# A nanobody against a DUF1841 family protein

## The starting design

The target was a DUF1841 family protein from Alphaproteobacteria, possibly a single domain of it. All structures and binding effects here were predicted from computer models of the interface, not measured.

Target sequence: MQRYDPLEAPDPQEWLALEEQERIAVTKDYHQRARIRLPNATAHAIGHVIVENQIALGDKMPARRTAQRLMEEGLDRHEAIHAIGVVLMGHLHELMKAAKSDGDPNARYFAELERLTAKDWRNLE

Starting nanobody: DVQLQESGGGLVQAGGSLRLSCAASGSNFKIVLMGWWRQAPGKEREFVARIDYQDTTKLADSVKGRFTISIDSAENTLALQMNRLKPEDTAVYYCFAYAVMKYWGQGTQVTVSS

In silico complex, binder last:
């Protein structure tokens, strides 16, 4: 991949063929070029890459259709990635808090993505 | 996809020690979180310990001071050192990892006799 731009979906096969460190590096490079200030650029890039990995996996994950739906609702692709990223970070936070699990944690994450709206994102941003 | 294989379970007397291991393989994704959950018969699965990619750890209150979690980065292997074991620690111990999603191992039985 020559240069990553979150506004344009990367080819899934090309994206998945990268090494993970390379995915993180191109994502960090984009945020630097776009002059987006981040408290933890590496942690942000890792979360962003997880979302792109989920999108690239296609029908195995709800992330691709969630991103498409959010864009139909008025977000650009980078905003859609961030909106999914907030849900992902909340999911990871719950896993790290070590509360007893009520069912399948993947299923809860998937259900939350299905409920996510562009309005909810804008109101929380 | 990530595949997780636990080992090191078994039968031990109360007060004894065991070391569980979890080997992760097949990943093309960065593993950002690894840990252990356990399930005793008739109970819900409960958190035991976790470690993230920055080596920040958390343990359940019930095992603090007795269990230690670590990663051997050379072997890409998660370890759980369990000391001063109690019969209440008897459970199937499951390794988990988070990369693109959460993955579970098949579990390893730990039985602590009084």
């Amino acid at each position: 991949m020559q240069r990553y731009d979150p506004l344009e979906a990367p080819d899934p096969q090309e994206w998945l063929a990268l090494e993970e460190q390379e995915r993180i590096a191109v994502t960090k490079d984009y945020h630097q070029r776009a002059r987006i200030r981040l408290p933890n650029a590496t942690a942000h890039a890792i979360g962003h890459v997880i979302v792109e990995n989920q999108i690239a996996l296609g029908d195995k994950m709800p992330a691709r259709r969630t991103a498409q739906r959010l864009m139909e609702e008025g977000l650009d692709r980078h905003e859609a990635i961030h909106a999914i990223g907030v849900v992902l970070m909340g999911h990871l936070h719950e896993l790290m808090k070590a509360a007893k699990s009520d069912g399948d944690p993947n299923a809860r994450y998937f259900a939350e993505l299905e409920r996510l709206t562009a309005k909810d994102w804008r109101n929380l941003e | 996809d990530v595949q997780l294989q636990e080992s090191g379970g078994g039968l031990v007397q109360a007060g004894g020690s065991l070391r569980l291991s979890c080997a992760a393989s097949g990943s093309n994704f960065k593993i950002v979180l690894m840990g252990w959950w356990r399930q005793a018969p008739g109970k819900e699965r409960e958190f035991v310990a976790r470690i993230d990619y920055q080596d920040t750890t958390k343990l359940a209150d019930s095992v603090k001071g007795r269990f230690t979690i670590s990663i051997d980065s050379a072997e890409n292997t998660l370890a759980l050192q369990m000391n001063r074991l109690k019969p209440e620690d008897t459970a199937v111990y499951y390794c988990f990892a988070y990369a693109v999603m959460k993955y579970w191992g098949q579990g390893t039985q730990v039985t602590v006799s009084s």

Residues are numbered sequentially along each chain, without an antibody numbering scheme.

The nanobody sat on a largely helical surface. In CDR1, Phe29 lay against target Leu16, Asn53 and Leu57, flanked by hydrogen bonds from binder Asn28 and Lys30. In CDR2, Arg50 bonded to the backbone of target Met96. In CDR3, Tyr98 rested on target Leu88, His91, Leu92 and Leu95, while binder Met101 met target Met61. Framework Trp37 and Phe47 reached the target loop running from Ala98 to Ser101.

## CDR3 and CDR1 contacts

Trial 1, M101H, was computed to be unfavorable. Binder Met101 had packed against target Met61, and the histidine variant could not be placed with confidence. A rigid, polar ring may be a poor substitute for a flexible, nonpolar chain there.

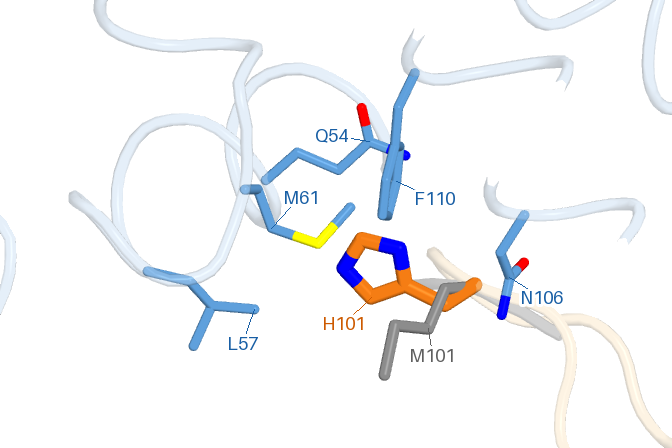
M101H laid onto the earlier pose near target Met61, Asn106 and Phe110, with the old side chain gray, the new one orange and target residues blue. Each close-up shows one of several predicted models, with close polar atoms joined by dashes; some don't hold up in repeat predictions, and the text doesn't count them.

In trial 2, K30Y gave a poorer predicted binder. Lys30 in CDR1 had lain along target Glu20 and Ile46, with a backbone hydrogen bond to Glu20. No reliable pose emerged for tyrosine, which adds bulk and removes a positive charge that plausibly suited the acidic neighbor.

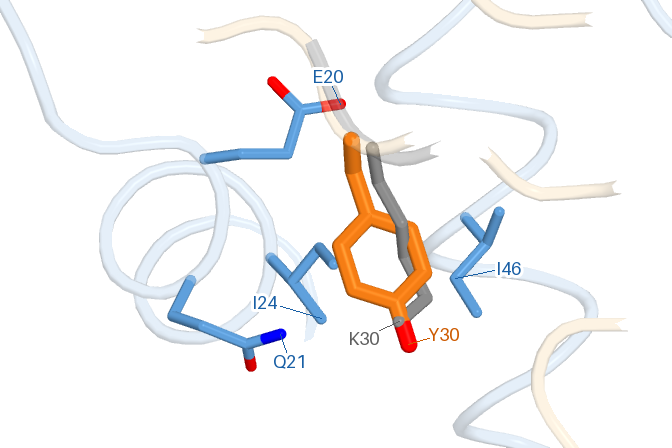
K30Y beside target Glu20, Gln21, Ile24 and Ile46.

With M101L in trial 3, computed binding went down. Leucine kept the nonpolar character of the methionine that had touched target Met61, yet the pose became uncertain. Hydrophobicity alone therefore seemed insufficient, and methionine's unbranched reach may matter.

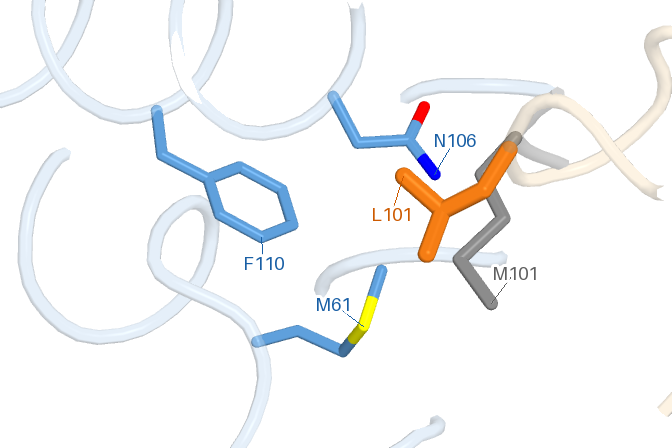
M101L near target Met61, Asn106 and Phe110.

Trial 4, A99L, ranked higher than the starting design and became the best design so far. This CDR3 position only grazed target Ile50, whether as alanine or leucine, so the contacts do not explain the gain. An effect on the loop's shape is possible.

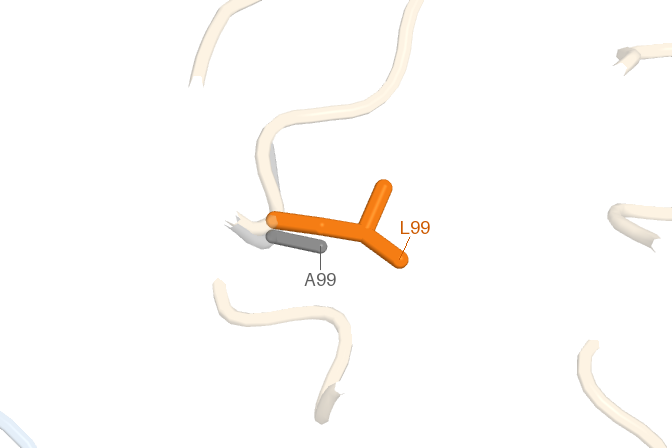
A99L, with no target residue close enough to be drawn.

## CDR2 and the surface around target Met96

Trial 5, R50Y + Y53V, was predicted to be deleterious relative to the A99L design. Tyrosine at binder position 50 still touched target Met96 but lacked arginine's hydrogen bond to its backbone. The smaller valine at 53 kept little of the old packing on target Ile46. Binder Lys30 also lost its hold on Glu20 and Ile46, and gains elsewhere, including a salt bridge from framework Glu44 to target Lys100, did not compensate. Either edit could have been responsible.

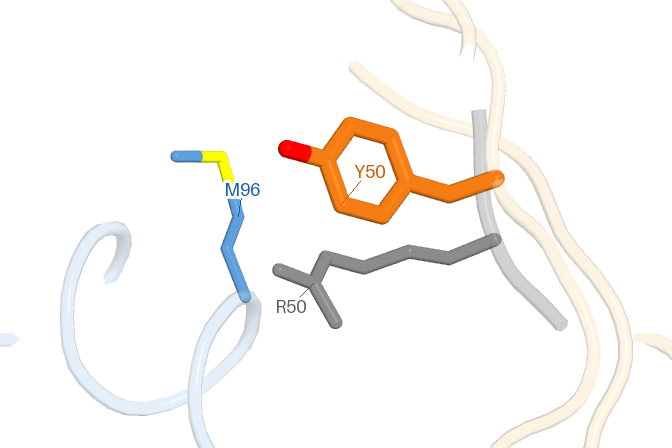
R50Y next to target Met96.

R50S + Y98E, in trial 6, ranked far lower than the best design so far, and its pose was unresolved. Serine is probably too short to reach target Met96 as arginine had. Glutamate put a charge where binder Tyr98 had covered the target's leucine-rich patch, which would be costly to bury. The two effects could not be separated.

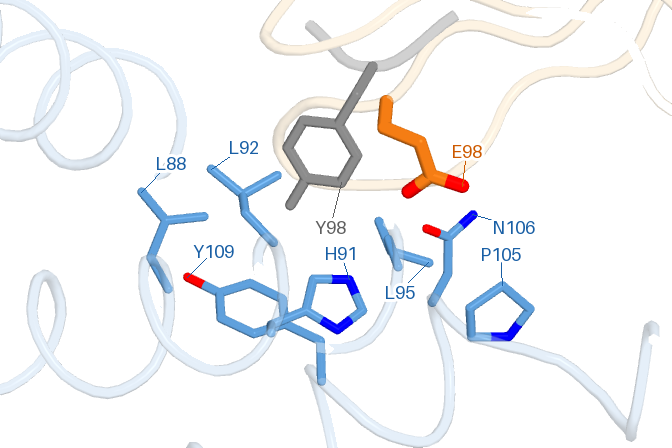
Y98E laid onto the earlier pose, facing target Leu88, His91, Leu92 and Leu95.

Trial 7, R50K, was computed to be favorable and was carried forward with A99L. Where arginine had bonded to the backbone of target Met96, lysine bonded to that of Leu95, Met96 and Ala98, and it retained the packing on Met96. Its compact ammonium group may fit well among the carbonyls exposed where this target helix ends. Elsewhere, binder Leu33 gained contact with target Leu95 as Lys102 lost it, and binder Lys58 bonded to the backbone of target Lys97.

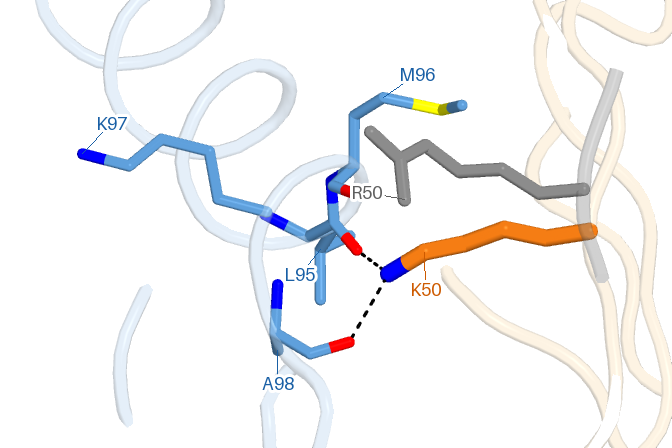
R50K beside target Leu95, Met96, Lys97 and Ala98.

## CDR1 and the base of CDR3

In trial 8, V32S sent computed binding sharply down from the A99L + R50K design. Binder Val32 had nestled against target Ile50 and Leu92, whereas the serine variant had no dependable pose. A small hydroxyl-bearing side chain probably leaves these nonpolar residues poorly covered.

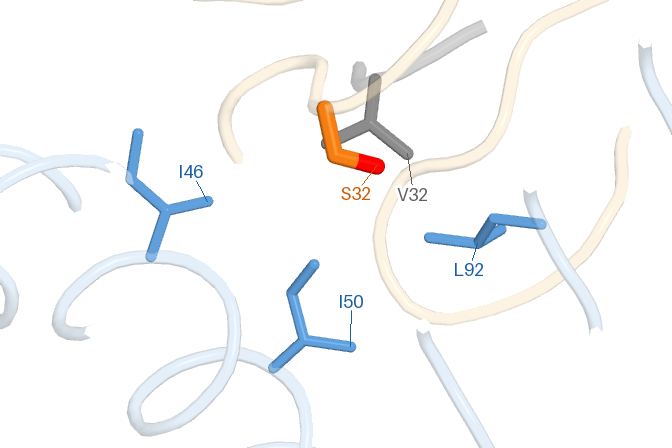
V32S among target Ile46, Ile50 and Leu92.

Trial 9, F29Y, produced a much poorer predicted binder. Phe29 had fitted among target Leu16, Arg23, Asn53 and Leu57, and tyrosine kept only Asn53. Binder Asn28 also lost a hydrogen bond to target Glu19, and Met101 lost contact with target Phe110. The site apparently had little room for an added hydroxyl.

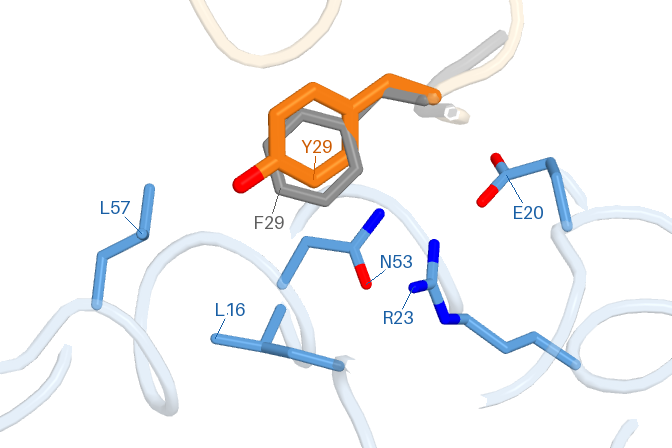
F29Y with target Leu16, Arg23, Asn53 and Leu57.

N28L + L99K, in trial 10, was predicted to be strongly deleterious. Binder Asn28 had hydrogen-bonded to target Glu19, Arg23 and the backbone of Leu18, which a leucine side chain cannot do. Lysine brought a charge to the CDR3 position that skimmed target Ile50. With no trustworthy pose and both edits made together, the cause remained open.

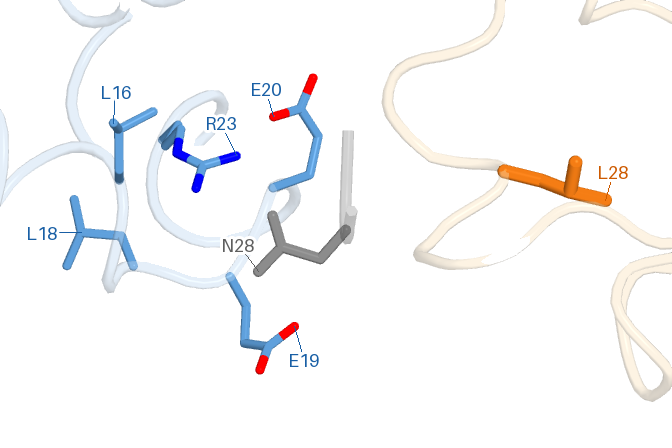
N28L laid onto the earlier pose near target Leu18, Glu19 and Arg23.

Trial 11, L99P, ranked far below the best design so far. Binder Leu99 had made only marginal contact with target Ile50, so lost packing is an unlikely explanation. Proline restricts the backbone and removes its amide hydrogen, which may have distorted CDR3; the variant's placement was uncertain.

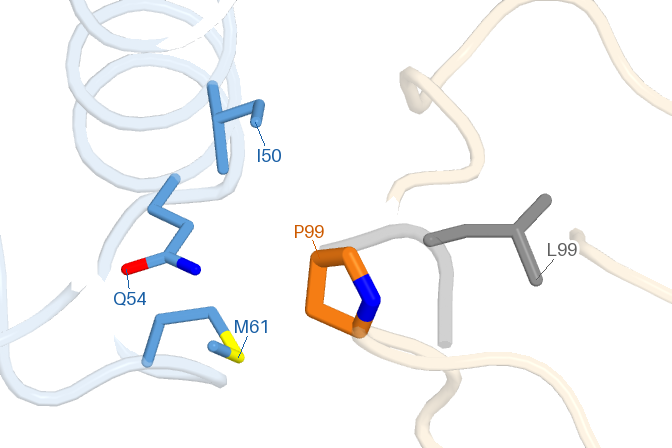
L99P near target Ile50, Gln54 and Met61.

In trial 12, Y98F + K102L made a better predicted binder, and both edits were kept. Phe98 retained tyrosine's contacts with target Leu88, His91, Leu92 and Leu95 and also reached Ile50. Leu102 preserved lysine's packing on target Pro105 and backbone hydrogen bond to Asn106, and added Leu95. Shedding a hydroxyl and a charge plausibly suited this nonpolar surface, though neither edit was tested alone.

Framework Trp104 also gained contact with target Pro105. On the other hand, binder Glu44 came near the like-charged target Asp102, and binder Asn28, Leu33 and Trp37 lost contacts with target Glu19, Leu95 and Lys100, respectively.

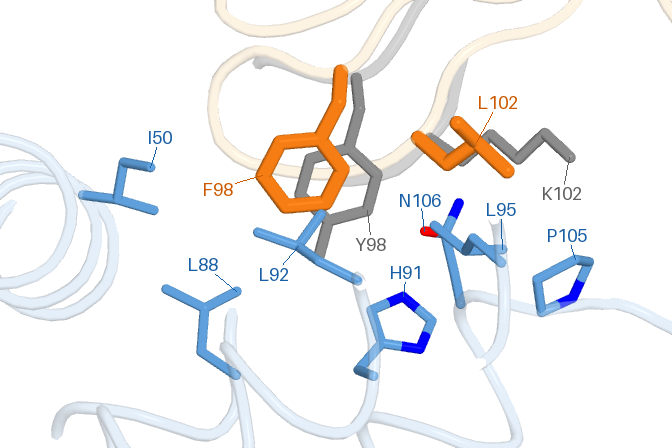
Y98F + K102L against target Ile50, Leu88, His91, Leu92, Leu95, Pro105 and Asn106.

## The flanks of the interface

Trial 13, F29P, was computed to be highly unfavorable against this updated design. Proline merely brushed target Glu20, Arg23 and Asn53, and lost phenylalanine's packing on Leu16 and Leu57. It probably left the site underfilled and may also have bent CDR1.

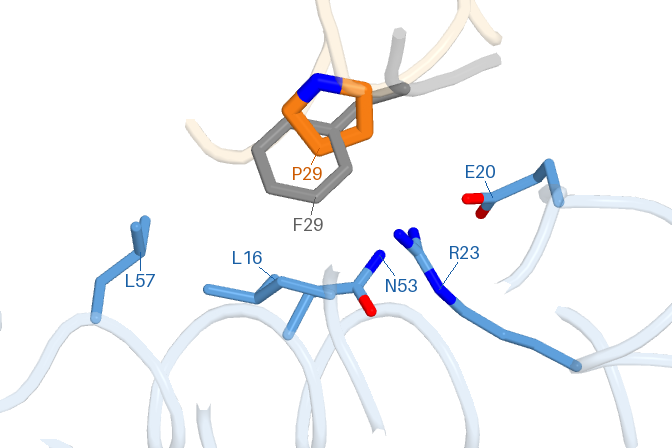
F29P facing target Leu16, Glu20, Arg23, Asn53 and Leu57.

With K58L in trial 14, computed binding went up, and the edit joined the best design so far. By then, Lys58 in CDR2 made only a glancing contact with target Met96. Leucine instead packed against target Lys97, perhaps benefiting from its aliphatic stem while removing a nearby positive charge. Binder Lys50 regained a hydrogen bond to the backbone of target Leu95, and framework Trp37 touched target Ser101.

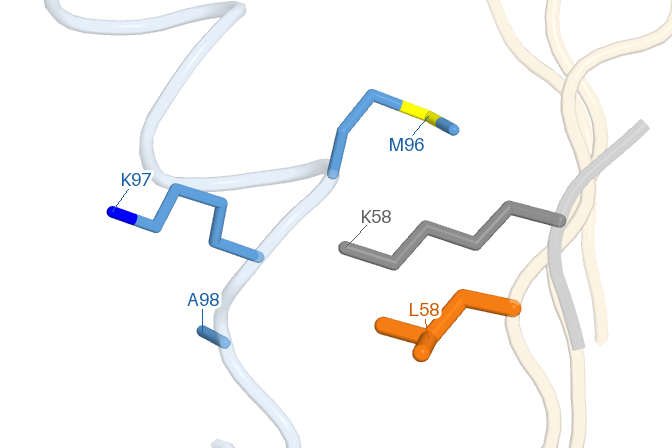
K58L beside target Met96, Lys97 and Ala98.

Trial 15, F29W, ranked lower than the design carrying K58L. Of phenylalanine's target partners, tryptophan kept only Leu57. Binder Asn28 and Lys30 lost their hydrogen bonds to target Leu18, Arg23 and Glu20, suggesting that the larger ring displaced CDR1. New contacts from framework Trp37 and Phe47 to target Leu95 and Met96 did not make up for this.

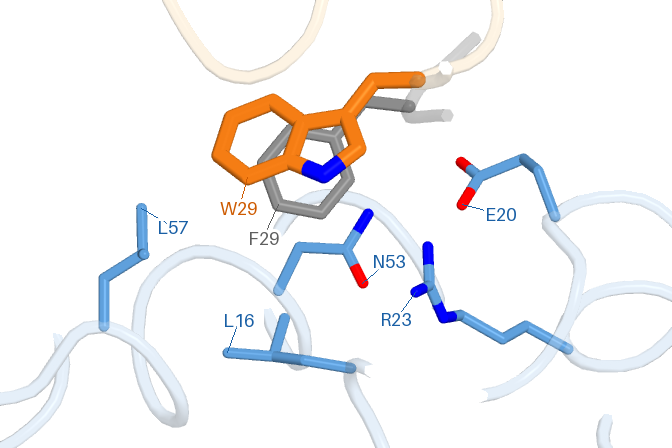
F29W with target Leu16, Glu20, Arg23, Asn53 and Leu57.

F29H, in trial 16, was predicted to be deleterious. Histidine formed hydrogen bonds to target Arg23 and Asn53 and still packed on Asn53, but gave up phenylalanine's contacts with Leu16 and Leu57. The new polar bonds were apparently worth less than the nonpolar packing.

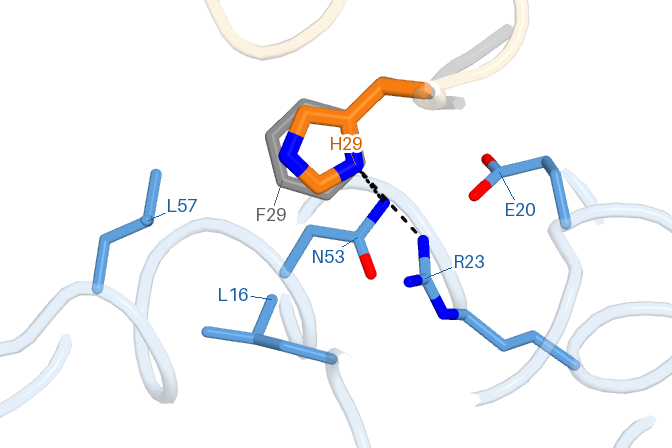
F29H among target Leu16, Arg23, Asn53 and Leu57.

Trial 17, M101N, gave a far poorer predicted binder than the best design so far. Binder Met101 now lay against target Met61, Asn106 and Phe110, and the asparagine variant could not be positioned reliably. Together with the histidine and leucine results, this suggested a need for a long, flexible, nonpolar side chain.

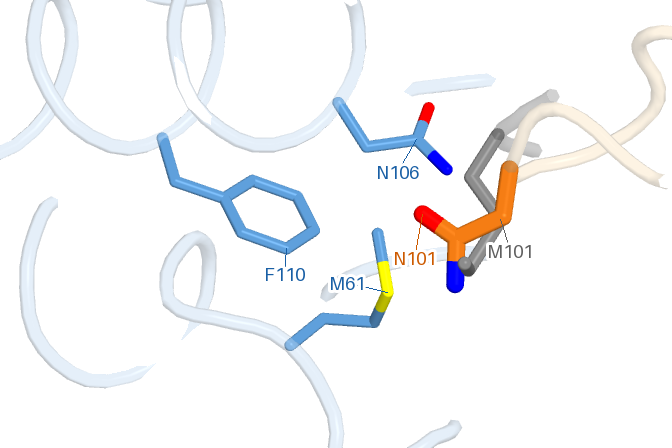
M101N near target Met61, Asn106 and Phe110.

## The resulting complex

The best design overall carried R50K + K58L + Y98F + A99L + K102L. It ranked far higher than the start in predicted binding, and its interface was modelled with confidence.

Final nanobody: DVQLQESGGGLVQAGGSLRLSCAASGSNFKIVLMGWWRQAPGKEREFVAKIDYQDTTLLADSVKGRFTISIDSAENTLALQMNRLKPEDTAVYYCFAFLVMLYWGQGTQVTVSS

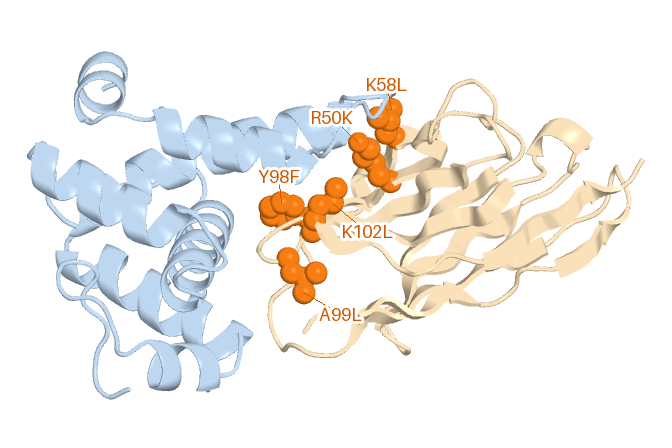
The whole final complex, with the target pale blue, the binder pale orange and side chains that differ from the start as orange spheres.

## What the target wants from a binder

The predictions favor nonpolar cover for the target surface formed by Leu88, His91, Leu92, Leu95 and Pro105, supplied here by binder Phe98 and Leu102 as a pair. They also favor valine over serine at binder position 32, and methionine at 101 against target Met61 and Phe110. Binder position 29 appears to need phenylalanine's size and nonpolar ring to span target Leu16 and Leu57.

Polar groups are favored where they have suitable partners: binder Lys50 at the target backbone around Leu95, and Lys30 beside target Glu20. Asn28 hydrogen-bonds to target Leu18 and Arg23, although its contribution was never isolated. Leucine is preferred at binder position 58, next to target Lys97, and at 99, despite little direct contact.

The predictions argue against proline at 29 or 99, a larger or more polar ring at 29, tyrosine at 30, and histidine, leucine or asparagine at 101. A charge at 98 or 99 is also suspect, though each was tried only alongside another edit.